Mutating a nanobody against a bacterial PIN domain-containing protein

The target was a bacterial PIN domain-containing protein: MAVLIDTNVIIDFLTTREPFFEASEKVLTKCSEGEVEGYLAFHSVPNLWYILRKAPEEERRKWLLDLCSFLKVAGANHEEVLKAVRMTEFKDFEDCLQDRCAKSIGAEYIITRNAADFNGSEVPAISPEEFLAVISGKTQR

The starting binder was this nanobody, with both chains numbered sequentially: QLQLVESGGGLVQAGGSMRLSCAASRNIRSLIRGWHRQAPGKQRELVAKIGAEFTDYADSVKGRFTISRDNTKNTVYLQMNSLKVEDTAVYYCAAIRMVKMRKYWGQGTQVTVSS

In silico complex, binder last:
Amino acid sequence: MAVLIDTNVIIDFLTTREPFFEASEKVLTKCSEGEVEGYLAFHSVPNLWYILRKAPEEERRKWLLDLCSFLKVAGANHEEVLKAVRMTEFKDFEDCLQDRCAKSIGAEYIITRNAADFNGSEVPAISPEEFLAVISGKTQR
Amino acid sequence: QLQLVESGGGLVQAGGSMRLSCAASRNIRSLIRGWHRQAPGKQRELVAKIGAEFTDYADSVKGRFTISRDNTKNTVYLQMNSLKVEDTAVYYCAAIRMVKMRKYWGQGTQVTVSS
């Protein structure tokens, strides 16, 4: 199962932000154990670099290298960018681009604590907590 | 193999101060580190955590406890001020290593606050 992890879910973990930290940590753990094939969008990388800006550059590099040791980076090609520019369903263009990245890797979900921001997405959005419940089998039909 | 070694616990009077230390056996820059505590008959609870210069605290200790790190010594500290009898617990150092999201725990150190 492949998923795209919204930049904010990763930021919640890296910044130790409660009450979101625990669910973000659990999702990342599922990716690190190989149960879930986790992706982050290419354009998320500069956002993570900025968030870590108070740390020495050597440490920032280590955080990103270690994160990417179990998360793959998803991009969007020229045609997907043009498609994103034409879409009018999103309020935040970066979220539109995350949907394109998620589609490009065949993701089953976009994992985000703000699922309403992805209301127009082609790939379904799900909260970290809801996703953890799904993979435990508690919500099967 | 990462090992965490706590020190600094002991007996202290209410209103006093104490500093706990947790040394990591290896120089790992990408750690989320923290302190948890477990009082008799209670569940283990988060006290404080620190990552890349970001910190967070349990509500019960905000303004009294400060977590900090010294990467040159591979050590995190918990400065505990204005201690209360309710702070009596075994304090555990914890770490999450980003590579494989592995979790590590220290053996714990007793902190006892007397009235």

All structures and binding outcomes described here were predicted by computation, and none was measured.

1. Following D56Y, the complex showed improved predicted binding. The binder's D56, in CDR2, had rested against target E18, placing two negative charges together. Tyrosine kept that contact without the charge, which probably relieved a repulsion. Binder E53 also gained contact with target A55. The mutation was carried forward.

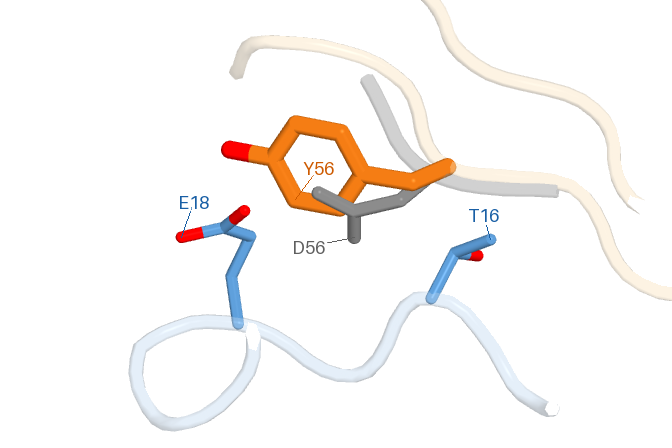
D56Y is shown near target T16 and E18, with the old side chain gray, the new one orange and target residues blue. Throughout, dashed lines are the polar contacts of just the one model drawn; the text goes by what most predictions agree on, which may be fewer bonds.

2. With G51I+M98Y installed, the nanobody was predicted to be a far inferior binder. Its G51 had only grazed target T16 and W63, while M98 in CDR3 lay against target F13, W63, D66 and L67. The variant could not be placed reliably, so crowding by either larger side chain was only a possible explanation. Both mutations were dropped.

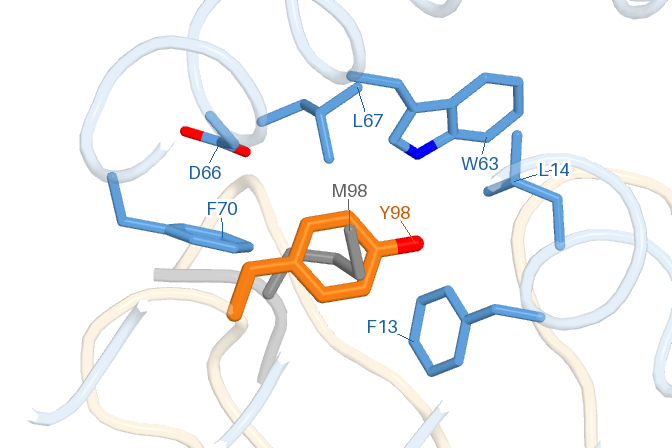
M98Y is shown with target F13, W63, L67 and F70.

3. F54Y, within CDR2, favored binding in the model. Tyrosine preserved the phenylalanine's contacts with target T15 and I51 and added a hydrogen bond to the backbone of I51. The likely benefit came from adding a hydroxyl while keeping a ring that already fitted. F54Y joined D56Y in the best design so far.

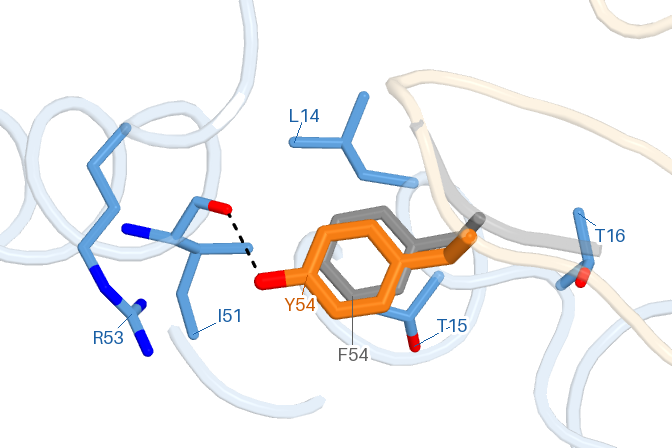
F54Y is shown with target T15, I51 and R53.

4. Introduced into the best design so far, R29F+S30Y+I32M+Y54L produced a large loss in predicted binding. Binder position 29 lost a salt bridge to target E58, position 30 its hydrogen bond to target D66, and position 32 its contacts with target F13 and W63. The new L54 met target R17 in place of T15 and I51. The binder appeared to have shifted, though no single mutation could be blamed, and the set was discarded.

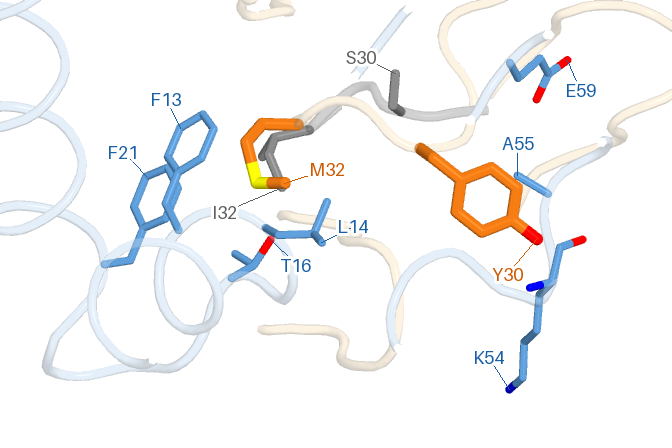
S30Y+I32M is shown with target F13, T16, F21, K54 and A55, with the old binder superimposed on the new pose.

5. A52V+E53D+M98L+V99R was a roughly neutral change for predicted binding. Binder V52 reached target L52 and A55 as well as W63, whereas D53 lost touch with A55. Binder L98 stayed against the hydrophobic target residues F13, W63 and L67. R99 gave up a backbone hydrogen bond to target S69 and brought a positive charge near target K62. Gains and losses may have canceled, and nothing was carried forward.

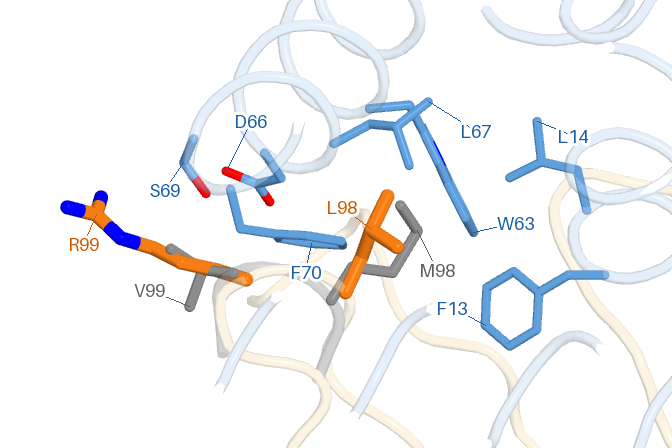
M98L+V99R is shown with target F13, W63, D66, L67 and S69.

6. Following E53V+Y54E+M98I+M101N, the modeled complex showed impaired binding. Binder E54 lacked the tyrosine's hydrogen bond to target I51, and I98 left target W63 and L67 for L28 and F70. Binder N101 formed a hydrogen bond to target E33 but abandoned F13, L28 and F70. The new polar contacts probably did not repay the disturbed hydrophobic packing. The set was not kept.

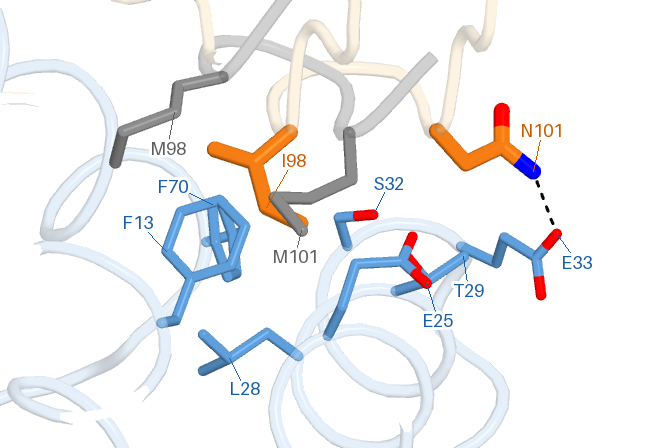
M98I+M101N is shown with target F13, L28, S32, E33 and F70.

7. With L31Y installed, the nanobody was expected to be an inferior binder. Leucine and tyrosine at this CDR1 position both merely brushed target W63, so the local contacts did not explain the result. The cost may have been indirect, since binder R29 lost its salt bridge to target E58, I96 its contact with target F13, and V99 its backbone hydrogen bond to target S69. Leucine stayed.

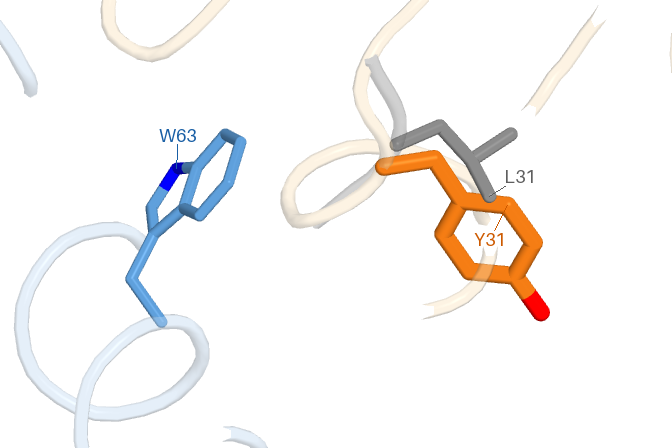
L31Y is shown with target W63.

8. S30Y+M101L strongly disfavored binding in the prediction. The binder's small S30 had fitted against target K62 and W63 and hydrogen-bonded to D66, whereas tyrosine found no stable partner. Binder L101 still touched target F13, L28 and F70, but lacked methionine's reach to E25, T29 and S32. Binder I32 also lost target W63, which L31 now engaged. Either mutation could have driven the loss, and both were dropped.

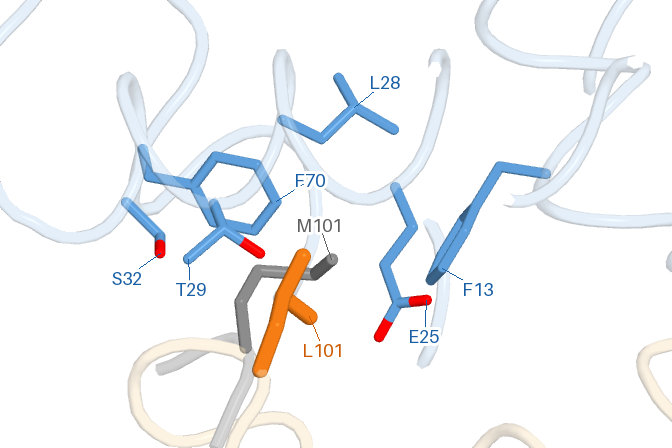
M101L is shown with target F13, E25, L28, T29, S32 and F70.

9. Introduced into the best design so far, S30H+K49T+V99N+K103N produced a large loss in computed binding. The replaced binder residues had supplied hydrogen bonds from S30 to target D66 and from the V99 backbone to target S69, plus salt bridges from K49 to target E18 and from K103 to target E25. Removing partners for these acidic residues plausibly hurt, but the variant's placement was too uncertain to reveal new contacts. It was set aside.

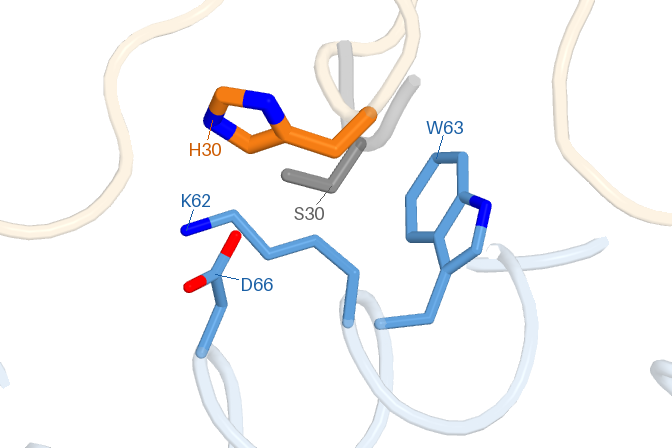
S30H is shown with target K62, W63 and D66, with the variant superimposed on the earlier design's pose.

10. I28D+L31Y+M98L+V99A was an improvement for predicted binding. Binder D28 came into faint contact with target K62, perhaps adding some charge attraction. L98 nestled against target F13, W63, D66 and L67, while A99 kept contact with target D66 without the backbone bond to S69. Y31 still only skimmed target W63. Because L31Y alone had been unfavorable, its companions apparently outweighed or altered its effect, though none could be credited individually. All four were carried forward.

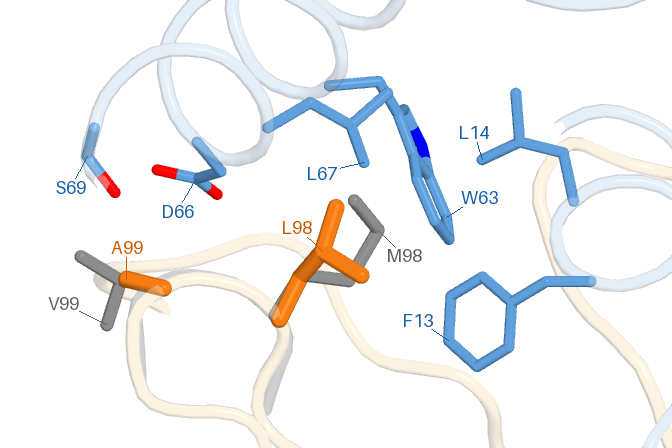
M98L+V99A is shown with target F13, W63, D66, L67 and S69.

11. Following E53Q+Y56K+A99W+M101H, the complex showed severely impaired predicted binding. The charge changes looked reasonable, since binder E53 had been near target E59 and position 56 faced target E18. However, tryptophan added bulk beside target D66, and histidine put a polar ring where methionine had met target F13, L28 and F70. No dependable arrangement emerged to test these explanations, and the mutations were dropped.

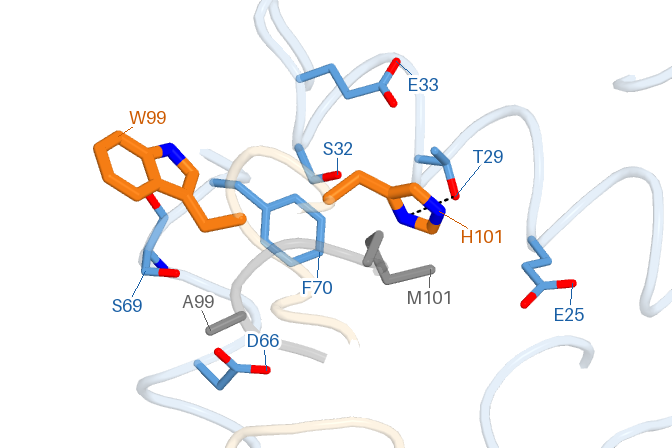
A99W+M101H is shown with target E25, T29, S32, D66 and F70.

12. With G51K installed, the nanobody was modeled as a far inferior binder. Glycine had made only glancing contact with target L14, T16 and W63. Lysine pressed against W63, but binder Y54 no longer rested on target I51. This single mutation suggested that a long side chain here disturbed the seating of CDR2, even while making a contact of its own. Glycine was retained.

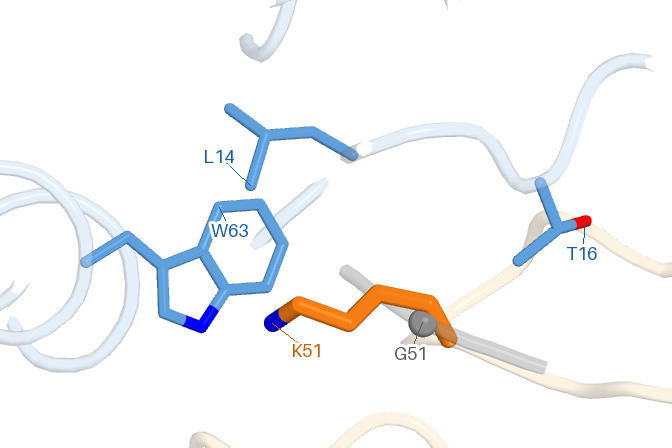
G51K is shown with target L14, T16 and W63.

13. Y54N+Y56V, within CDR2, strongly disfavored predicted binding. Binder N54 formed hydrogen bonds to target T16 and the T15 backbone, but surrendered the tyrosine's contacts with target I51 and K54. Binder V56 touched target T16 and E18, while K49 lost its close fit against E18. The new hydrogen bonds seemed a poor exchange for the aromatic rings, and both tyrosines stayed.

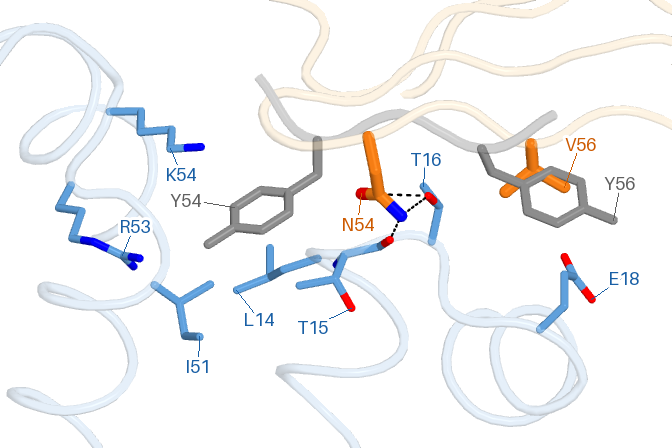
Y54N+Y56V is shown with target T15, T16, E18, I51 and K54.

14. Introduced into the best design so far, R29G+R97E produced a gain in predicted binding. Binder R29 by then only grazed target K62, and glycine lightly touched K62 and D66. Position 97 had no lasting target contact before or after, although neighboring L98 gained target F70. Less positive charge near target K62 or a subtle loop adjustment may have helped, but the contacts left the cause unclear. Both mutations were kept.

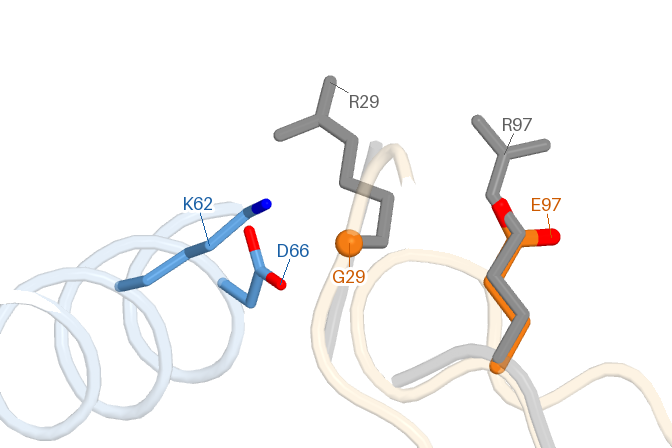
R29G+R97E is shown with target K62 and D66.

15. Y31E+I32V+G51K+Y56L was a major setback for predicted binding. The binder's shorter V32 kept target F13 and F21 but lost T16 and W63, while K51 lay against target L14 and W63. E31 had no consistent partner, and L56 remained on target E18. Binder S30 also lost backbone-mediated hydrogen bonds with target W63 and D66, and D28 approached the like-charged D66. G51K had been damaging alone and probably contributed. The set was discarded.

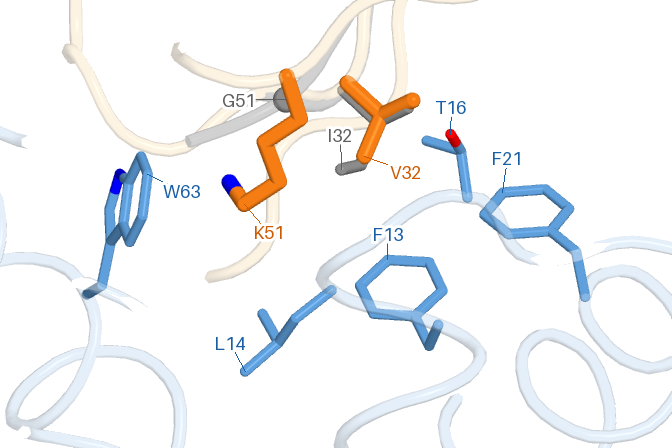
I32V+G51K is shown with target F13, L14, T16, F21 and W63.

The best design overall came from trial 14 and carried I28D+R29G+L31Y+F54Y+D56Y+R97E+M98L+V99A. It was predicted to bind far better than the starting nanobody, with a confidently modeled interface.

Its sequence was: QLQLVESGGGLVQAGGSMRLSCAASRNDGSYIRGWHRQAPGKQRELVAKIGAEYTYYADSVKGRFTISRDNTKNTVYLQMNSLKVEDTAVYYCAAIELAKMRKYWGQGTQVTVSS

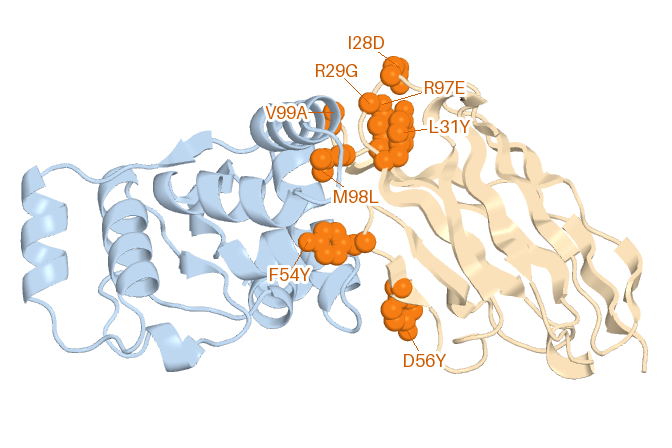
The whole final complex is shown with the target pale blue, the binder pale orange and side chains that differ from the start as orange spheres.

The predictions favored a binder that covered the target's hydrophobic F13, F21, L28, W63, L67 and F70 with nonaromatic, nonpolar side chains. Binder I32, I96, L98 and M101 filled that role. In CDR2, they favored tyrosine at 54, combining packing with a hydrogen bond to the target I51 backbone, and tyrosine over aspartate at 56, beside target E18. These were the only gains traced to single mutations. The preferred design also kept polar partners around the hydrophobic patch: binder S30 for target D66, K49 for target E18, and the K100 backbone for target S32.

The predictions also favored keeping binder positions 30, 51 and 99 small, as serine, glycine and alanine. They argued against bulk at 51, loss of the ring at 54, and replacement of S30, I32 or M101, although only the warning at 51 was supported by a single mutation. Overall, they favored adding hydrogen bonds and relieving like charges where the existing hydrophobic fit was preserved.